Client: The target is dienelactone hydrolase from Oxalobacteraceae.

Target sequence: MPNATTETTDITEARLAGMRTLTVRHADHPTIPVALFYPTKSPTKKMRLGPYAPVVSFNGVPDLPLKGLILLSHGSGGSQLSHVNLALRLAESGYLVAAPQHPGDNWDDRSLVRSETYFAERPRQLSRLLDTLLADALWRDQIPAGRIGALGHSAGGFSVLALAGGMADRQQVLHHCEVTDDDQLFCQLGGDPEVLAEGDAAINFDVQDMRVGAVFAMAPIGVVFAPDSLKRISVPTHVVTAEIDAVLPPKYHGNWLRARVPQAEFEEVPWAGHFSFMAPPLVQLMSAVGDPGEDPPGFDRARYLLRLEQQVIDFFDKTLA

Starting minibinder: MTYEEVKKLSDEDFAKLIYKAISDGPSEELATAIWQVIYERAYQGDKSLSEAAQKAMYWNLKD

Structure prediction before any mutation:
Amino acid sequence: MPNATTETTDITEARLAGMRTLTVRHADHPTIPVALFYPTKSPTKKMRLGPYAPVVSFNGVPDLPLKGLILLSHGSGGSQLSHVNLALRLAESGYLVAAPQHPGDNWDDRSLVRSETYFAERPRQLSRLLDTLLADALWRDQIPAGRIGALGHSAGGFSVLALAGGMADRQQVLHHCEVTDDDQLFCQLGGDPEVLAEGDAAINFDVQDMRVGAVFAMAPIGVVFAPDSLKRISVPTHVVTAEIDAVLPPKYHGNWLRARVPQAEFEEVPWAGHFSFMAPPLVQLMSAVGDPGEDPPGFDRARYLLRLEQQVIDFFDKTLA
Amino acid sequence: MTYEEVKKLSDEDFAKLIYKAISDGPSEELATAIWQVIYERAYQGDKSLSEAAQKAMYWNLKD
């Protein structure tokens, strides 16, 4: 049993999860709606937030100091609430969590999907969010330099690996989707040969953000990365993949990355599917790539998420110290 | 109001329902029915309700 004196958590007094909204505004870019989660001692209640019903303190008073900041990136077609379970647990443990709804790639707006700039724009939106928080009068003095991490799922997993130094390669995506016939769900997202062939294939996708000190990626897109760029990833990196991923076949994504990022920690979750990393929604979320509420037969998402929540907290506690 | 009743609404009447629910605080059953129909229409490419749906992301439930 660990001794409370060996940890930097607030576990001796219960912490709750506060939540509030923030909007990233930029003259040259669409606004970004953001959910912020943070530690609080303010009372919580069950709230209905879109397709989820978390227990939060909406506009509760922040309980400072913070351990750090975690940028949380949802997968394609998701929302700022897709991983609300992870956001709540991280907040309860002492982190500010900033979860954007990615403009152009969310449940309500798919206009960026399959565009020439898709693989650069998602990570850039995370950097703009970070810029906003580091300039914000309330938060800027609460976020210590060097204690900023990023957490992402699927396209968000790609996005956080890109912030860490991975570079998308449009020509590699074009070639992959021309010669590969068993990665169709990925190729419908950002690898459509007709869309890629119509655009400028030589686009700079170096979106590394040196302010991000550690990344945790859940079932990330893999094959989009130029392999030589992956050696640029030098911050602590953890990748979890789903054994039975029917959306992103492991040989082109999870296992593809494992073979090319030996410096990262890798874990394959037995029996898990692509959506097993998401908070369970209360309604059907309708997706071109499957039902985010379903898991492979016999997989207990609720039980797994309890372990994932602790794993993510432990990772950032260790790597952002 | 049930899911079957909500899904039959016109776009105009559904938007009115959403704004009334935001104002009044819906029951859990109504909130679930509204969000199921919101996602169904968004998946079919219907953007006429985007403003109302975005406002409904952060409502308090009645009771």
């Amino acid at each position: 049993m660990p001794n409370a004196t060996t940890e930097t958590t607030d576990i001796t007094e219960a912490r709750l999860a506060g939540m509030r909204t923030l909007t990233v505004r930029h003259a040259d870019h669409p606004t970004i709606p953001v959910a912020l989660f943070y530690p609080t001692k303010s009372p919580t209640k069950k709230m209905r937030l879109g397709p989820y019903a978390p227990v939060v303190s909406f506009n509760g008073v922040p309980d400072l100091p913070l351990k750090g900041l975690i940028l949380l990136s949802h997968g394609s077609g998701g929302s700022q609430l897709s991983h609300v379970n992870l956001a709540l647990r991280l907040a309860e443990s002492g982190y500010l969590v900033a979860a954007p709804q990615h403009p152009g790639d969310n449940w309500d707006d798919r206009s960026l999907v399959r565009s020439e700039t898709y693989f650069a724009e998602r990570p850039r939106q995370l950097s703009r969010l970070l810029d906003t928080l580091l300039a914000d009068a309330l938060w800027r003095d609460q976020i210590p330099a060097g204690r900023i991490g990023a957490l992402g799922h699927s396209a968000g997993g790609f996005s956080v690996l890109a912030l860490a130094g991975g570079m998308a390669d449009r020509q590699q995506v074009l070639h992959h989707c021309e010669v590969t016939d068993d990665d169709q769900l990925f190729c419908q997202l950002g690898g459509d040969p007709e869309v890629l062939a119509e655009g400028d294939a030589a686009i700079n996708f170096d979106v590394q953000d040196m302010r991000v000190g550690a990344v945790f990626a859940m079932a990330p897109i893999g094959v989009v990365f130029a392999p030589d760029s992956l050696k640029r990833i030098s911050v602590p990196t953890h990748v979890v993949t789903a054994e039975i991923d029917a959306v992103l076949p492991p040989k082109y994504h999870g296992n593809w990355l494992r073979a090319r990022v030996p410096q990262a920690e890798f874990e394959e979750v037995p029996w898990a599917g692509h959506f097993s990393f998401m908070a369970p929604p209360l309604v059907q979320l309708m997706s071109a790539v499957g039902d985010p509420g379903e898991d492979p037969p016999g997989f207990d998402r609720a039980r797994y998420l309890l372990r994932l929540e602790q794993q993510v907290i432990d990772f950032f506690d260790k790597t952002l110290a | 109001m049930t899911y079957e009743e909500v899904k039959k609404l016109s776009d105009e009447d559904f938007a009115k329902l959403i704004y009334k629910a935001i104002s009044d605080g819906p029951s859990e059953e109504l909130a679930t029915a509204i969000w199921q129909v919101i996602y169904e229409r968004a998946y079919q490419g219907d953007k006429s309700l985007s403003e109302a749906a975005q406002k409904a992301m952060y409502w308090n439930l009645k009771d």

Consultant: All structures and outcomes discussed here are computed predictions, and none is a measurement.

Client: The first step mutates binder glutamine 44 to glutamate and asparagine 60 to proline. Gln44 has no lasting contact, and Asn60 grazes target Lys45 and Met47. What happens?

Consultant: Predicted stability is essentially unchanged, so the starting design remains the parent sequence, which only an improvement replaces. Glu44 stays free and Pro60 brushes target Met47 and Arg48, probably too lightly to matter.

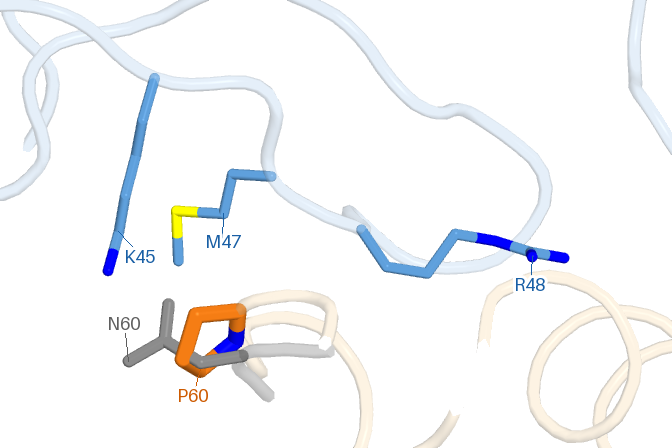
Asparagine 60 to proline near target Lys45, Met47 and Arg48, with the old side chain gray, the new one orange and target residues blue. Throughout, dashed lines are the polar contacts of just the one model drawn; a bond that most other predictions lack is treated as absent in the text.

Client: What about serine 50 to glycine with leucine 61 to glutamate? Ser50 hydrogen-bonds to target Asp108, while Leu61 has no regular partner.

Consultant: This is predicted to destabilize the complex. Gly50 and binder Lys47 lose their hydrogen bonds to Asp108, and Glu61 only skims target Met47 and Phe58. The looser hold on Asp108 may be responsible.

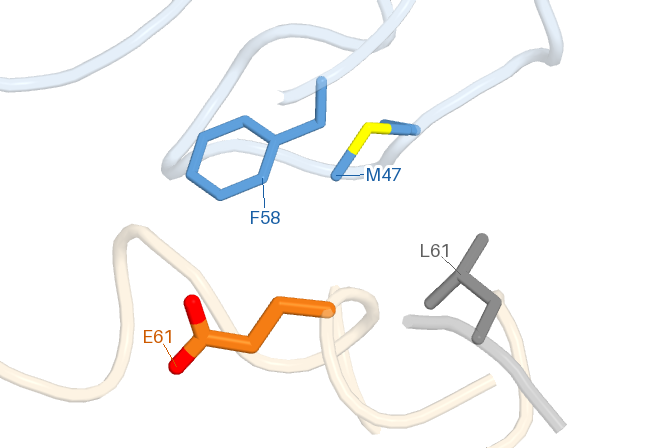
Leucine 61 to glutamate near target Met47 and Phe58, with the old binder overlaid on the new pose.

Client: Next come glutamate 28 to isoleucine and tyrosine 58 to asparagine. Glu28 forms a salt bridge with target Lys46; Tyr58 lies against target Met19, Thr21 and Leu49 and hydrogen-bonds to Gln80.

Consultant: A large destabilization is predicted. The binder cannot be placed reliably, so its new contacts are unknown. Asparagine is plausibly too small to replace the ring, though the lost charge could also matter.

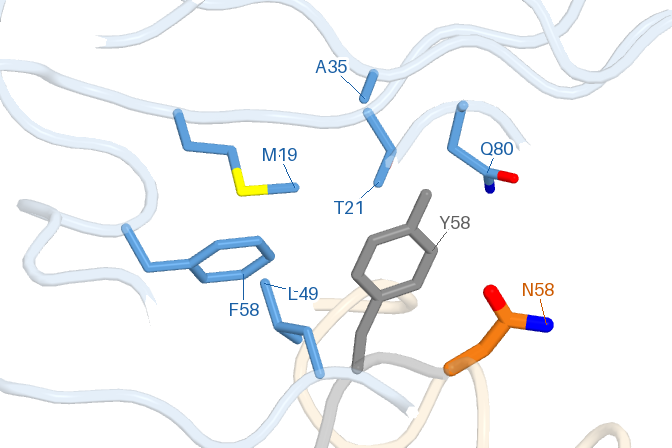
Tyrosine 58 to asparagine, with target Met19, Thr21, Leu49 and Gln80.

Client: And serine 23 to glutamate with methionine 57 to glutamine? Ser23 has no steady contact. Met57, in helix 4, rests on target Gly50, Leu81 and Trp107 and shares a backbone hydrogen bond with Gly50.

Consultant: The pair is predicted to stabilize the complex, and both mutations enter the parent sequence. Gln57 keeps the backbone bond and Trp107 contact while adding hydrogen bonds to target Gln80 and Gln101. Its amide probably suits this partly polar site, although Glu23, which stays off the target, may contribute indirectly.

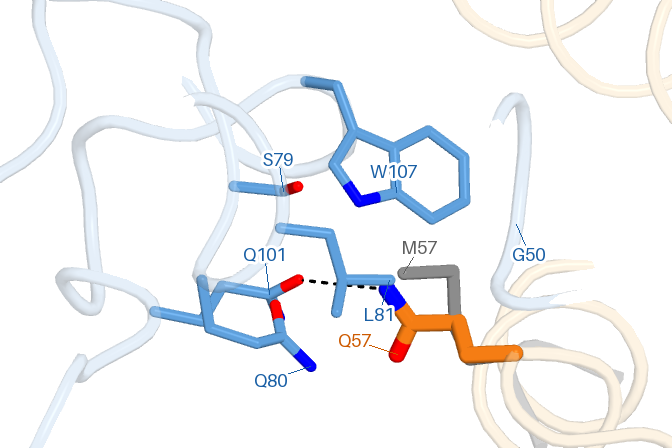
Methionine 57 to glutamine among target Gly50, Gln80, Gln101 and Trp107.

Client: How about glutamate 28 to isoleucine with alanine 53 to proline? Glu28 now just brushes target Arg48, and binder Ala53 sits against target Trp107.

Consultant: They are predicted to destabilize the complex severely. Ile28 meets Arg48 and Pro53 still touches Trp107, but binder Ser50 loses its bond to target Asp108. Proline lacks a backbone amide hydrogen and likely distorts helix 4.

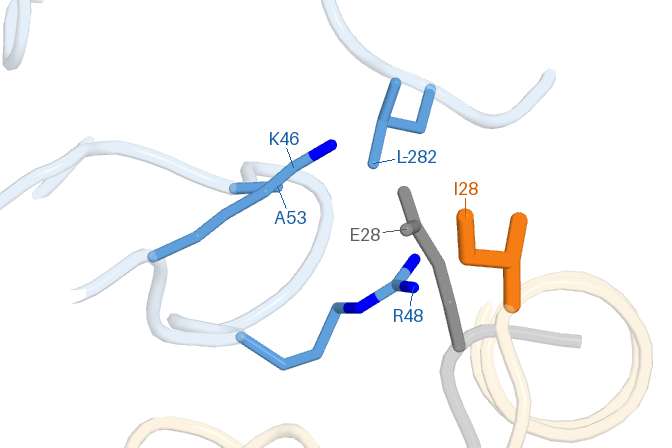
Glutamate 28 to isoleucine near target Lys46, Arg48 and Leu282.

Client: What does tyrosine 43 to valine do alone? This helix 3 ring covers target Met286 and Ser287.

Consultant: The modelled complex is destabilized. Val43 reaches only Met286, suggesting that a short, branched side chain cannot span this target loop.

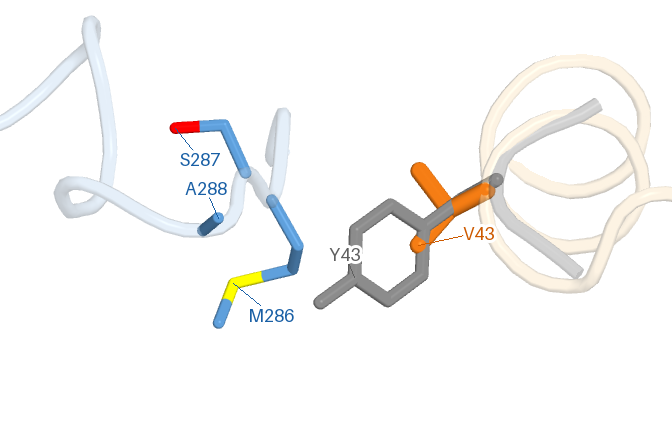
Tyrosine 43 to valine beside target Met286, Ser287 and Ala288.

Client: Suppose we mutate tyrosine 39 to methionine and alanine 42 to tyrosine. Both touch target Trp107, and Tyr39 also meets target Pro51 and Leu285.

Consultant: That is predicted to destabilize the complex greatly. Met39 retains only Leu285, while Tyr42 contacts target Trp107 and Asp108. Binder Ile38 loses Trp107, so the new ring may be crowding it.

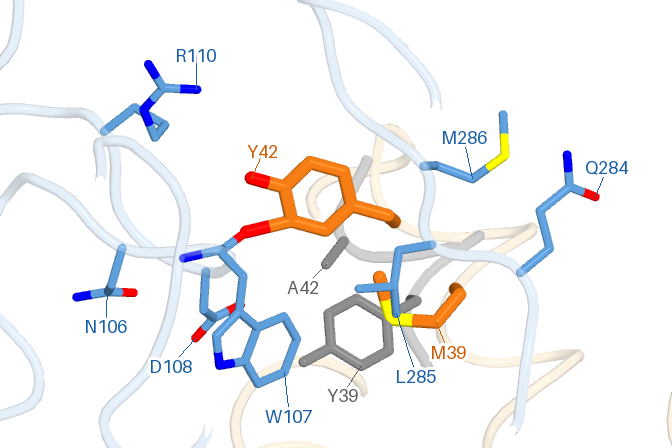
Tyrosine 39 to methionine and alanine 42 to tyrosine, with target Trp107, Asp108 and Leu285.

Client: The next step takes glutamate 40 to methionine and glutamine 57 to tyrosine. Glu40 grazes target Met286; Gln57 bonds to target Gly50, Gln80 and Gln101 and leans on Trp107.

Consultant: The prediction is a strong destabilization. Met40 still only grazes Met286. Tyr57 spreads across the site and hydrogen-bonds to target Ser79, but gives up the bonds to Gln80 and Gln101. Broader contact apparently cannot replace the amide's fit.

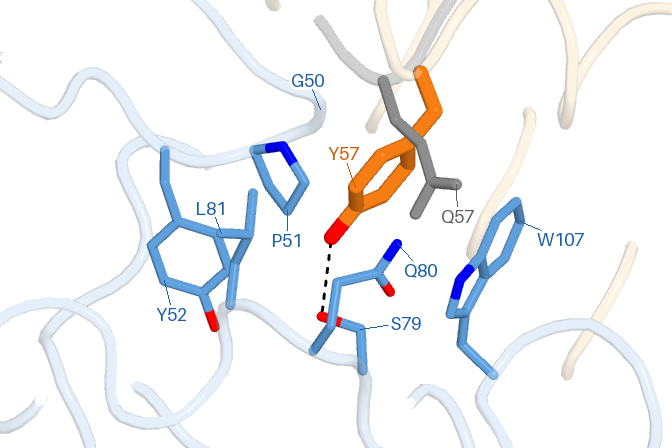
Glutamine 57 to tyrosine among target Gly50, Ser79, Gln80 and Trp107.

Client: What if glutamine 57 to tyrosine comes with glutamate 40 to isoleucine, starting from those same contacts?

Consultant: This too is predicted to destabilize the complex, though less. Tyr57 has the same partners as in the previous step, and Ile40 skims target Met286. The difference presumably comes from position 40, whose own contacts don't explain it.

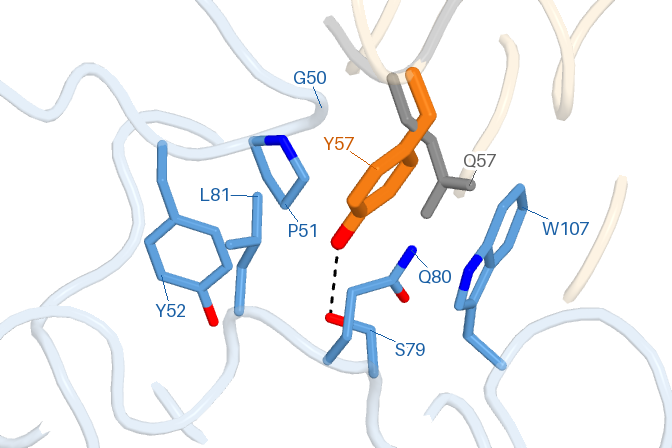
Glutamine 57 to tyrosine, with target Pro51, Ser79, Gln80 and Leu81.

Client: Now lysine 47 to methionine and tyrosine 58 to arginine? Lys47 hydrogen-bonds to the backbone of target Asp108, and Tyr58 engages target Met19, Thr21 and Gln80.

Consultant: Together they are predicted to destabilize the complex sharply. No trustworthy arrangement emerges. Arginine may suit the ring's largely nonpolar site poorly, and methionine cannot donate lysine's hydrogen bond.

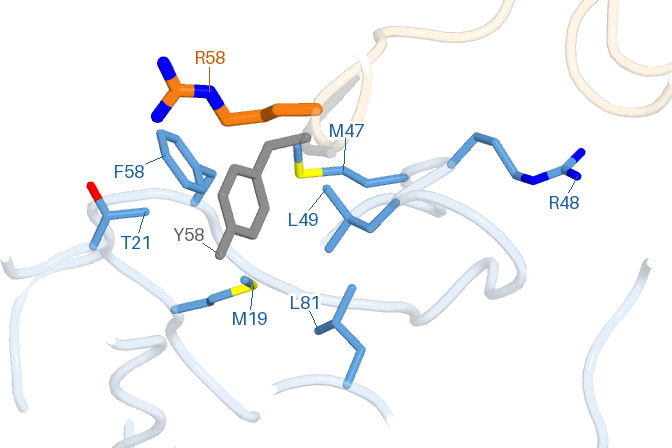
Tyrosine 58 to arginine, with target Met19, Thr21, Leu49 and Phe58.

Client: And alanine 31 to valine with leucine 61 to arginine? Ala31 rests against target Arg48, and Leu61 lightly touches target Met47.

Consultant: Destabilization is predicted. Val31 keeps the Arg48 contact, and Arg61 finds no steady partner. The contacts give no clear cause, though positive charge may be unwelcome near this basic target loop.

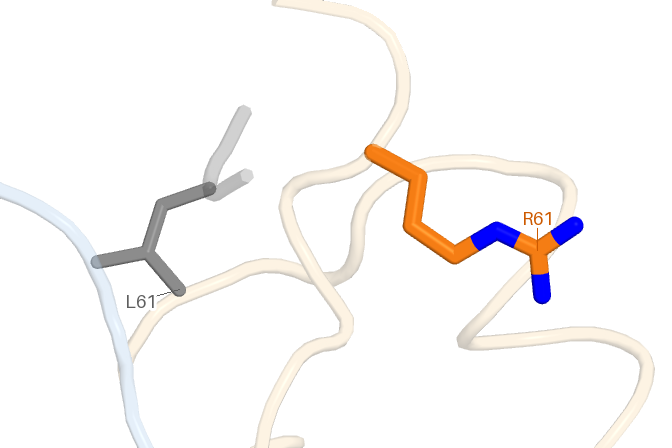
Leucine 61 to arginine, with the old binder overlaid on the new pose and no target residue near enough to draw.

Client: What about tyrosine 39 to leucine and alanine 42 to isoleucine? Tyr39 still lies on target Pro51, Trp107 and Leu285, and Ala42 on Trp107.

Consultant: These are predicted to stabilize the complex, and both join the parent sequence. Leu39 keeps Leu285, Ile42 reaches target Trp107 and Asp108, and binder Asn60 bonds to target Lys45, although Gln57 releases target Gln101. Medium aliphatic side chains seem to share this space well, but neither can be credited alone.

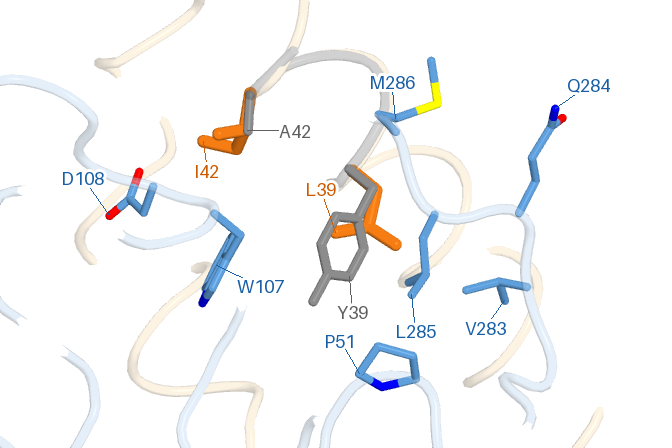
Tyrosine 39 to leucine and alanine 42 to isoleucine, with target Pro51, Trp107, Asp108 and Leu285.

Client: Next are glutamate 40 to glutamine and lysine 47 to asparagine. Glu40 brushes target Met286, and Lys47 now holds target Asp108 by a salt bridge as well as the backbone bond.

Consultant: The computed complex is heavily destabilized. Gln40 still brushes Met286, but Asn47 loses Asp108, probably because it lacks lysine's reach and charge.

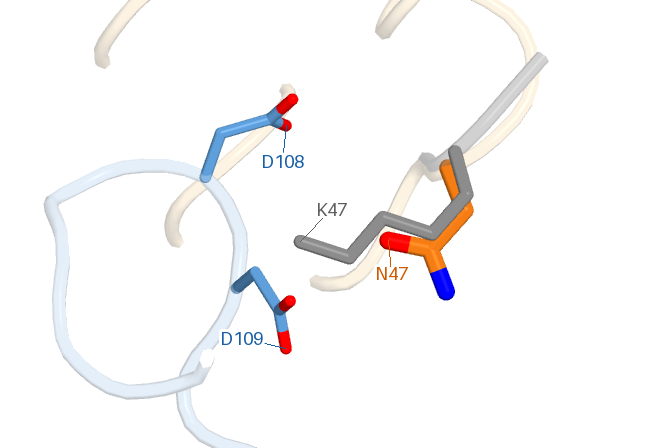
Lysine 47 to asparagine near target Asp108 and Asp109.

Client: How do threonine 32 to tyrosine and leucine 39 to phenylalanine fare? Thr32 hydrogen-bonds to target Arg48, and Leu39 touches target Leu285.

Consultant: They are predicted to destabilize the complex greatly. Tyr32 lies on target Leu282 and Val283, and Phe39 adds target Pro51, Trp107 and Val283. The hydrogen bonds from binder positions 32 and 60 disappear, which may outweigh the extra packing.

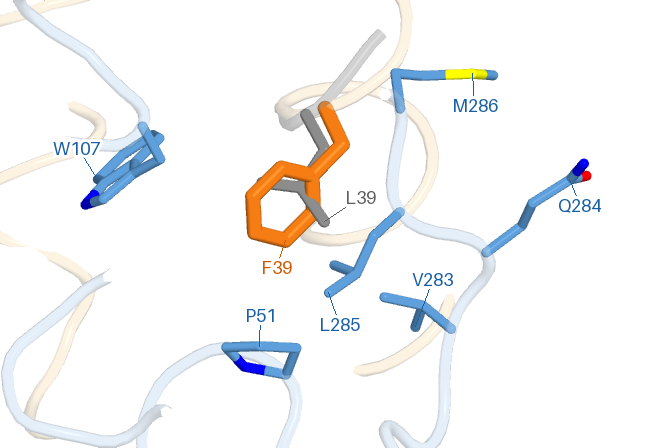
Leucine 39 to phenylalanine among target Pro51, Trp107, Val283 and Leu285.

Client: And glutamate 28 to tyrosine with threonine 32 to isoleucine? Glu28 pairs with the charge of target Lys46, and Thr32 bonds to target Arg48.

Consultant: This step is predicted to destabilize the complex. Tyr28 settles against target Arg48 and Leu282, and Ile32 against target Val283. Both polar links vanish, suggesting that this edge prefers polar partners.

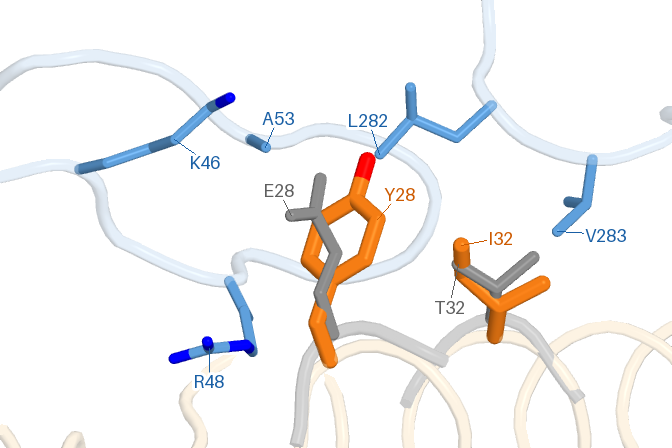
Glutamate 28 to tyrosine and threonine 32 to isoleucine, with target Lys46, Arg48, Leu282 and Val283.

Client: What about tryptophan 59 to methionine? This loop residue lies along target Arg48, and their backbones hydrogen-bond.

Consultant: The mutation is predicted to stabilize the complex and passes into the parent sequence. Met59 preserves both interactions, and binder Gln57 regains target Gln101. A flexible chain may let the loop settle better, though its own contacts don't explain the gain.

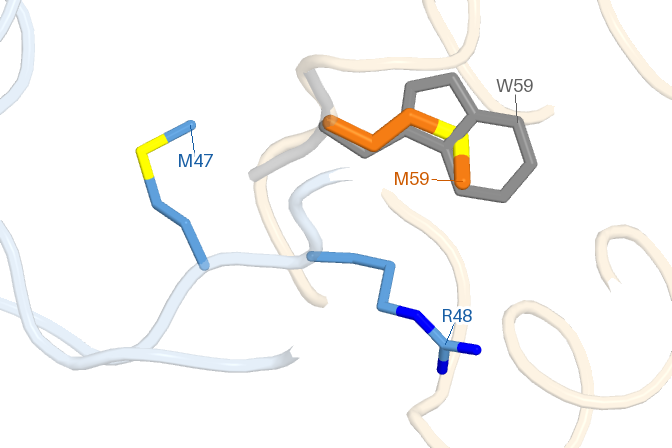
Tryptophan 59 to methionine beside target Met47 and Arg48.

Client: And glutamate 40 to tryptophan with alanine 53 to methionine? Glu40 now rests on target Met286, and binder Ala53 on target Trp107.

Consultant: A large destabilization is predicted. Trp40 only grazes Met286 and Met53 stays on Trp107, while binder Gln36 loses target Gln284 and Lys47 loses its salt bridge. The added bulk may push neighbors out of place.

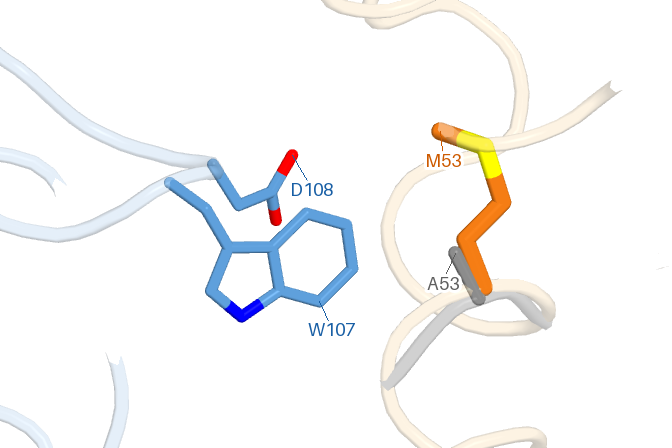
Alanine 53 to methionine near target Trp107 and Asp108.

Client: Which design comes out best overall?

Consultant: The one carrying Glu23, Leu39, Ile42, Gln57 and Met59. Its interface is confidently modelled, and its complex is predicted to be far more stable than the starting one.

Final sequence: MTYEEVKKLSDEDFAKLIYKAIEDGPSEELATAIWQVILERIYQGDKSLSEAAQKAQYMNLKD

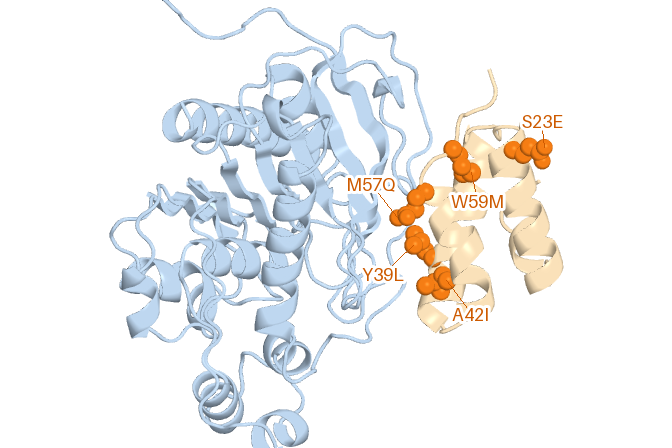
The final complex, with the target pale blue, the binder pale orange and side chains that differ from the start as orange spheres.

Client: So what does this target want from a binder?

Consultant: The predictions favor a nonpolar cradle for target Trp107, built from binder Trp35, Ile38, aliphatic Leu39 and Ile42, and a small Ala53. Around it they favor matched polar groups: Lys47, Ser50 and Gln54 for target Asp108, Gln57 for target Gln80 and Gln101, and Glu28 and Thr32 for target Lys46 and Arg48. Tyrosine appears to suit binder positions 43 and 58, and methionine is preferred over tryptophan at 59.

They disfavor shortening binder Tyr43 to valine. Less certainly, since these mutations come in pairs, they also disfavor proline or bulk at 53, tyrosine at 32, 42 or 57, and replacing Glu40, Lys47 or Tyr58. Extra packing bought at the cost of polar bonds generally lowers predicted stability.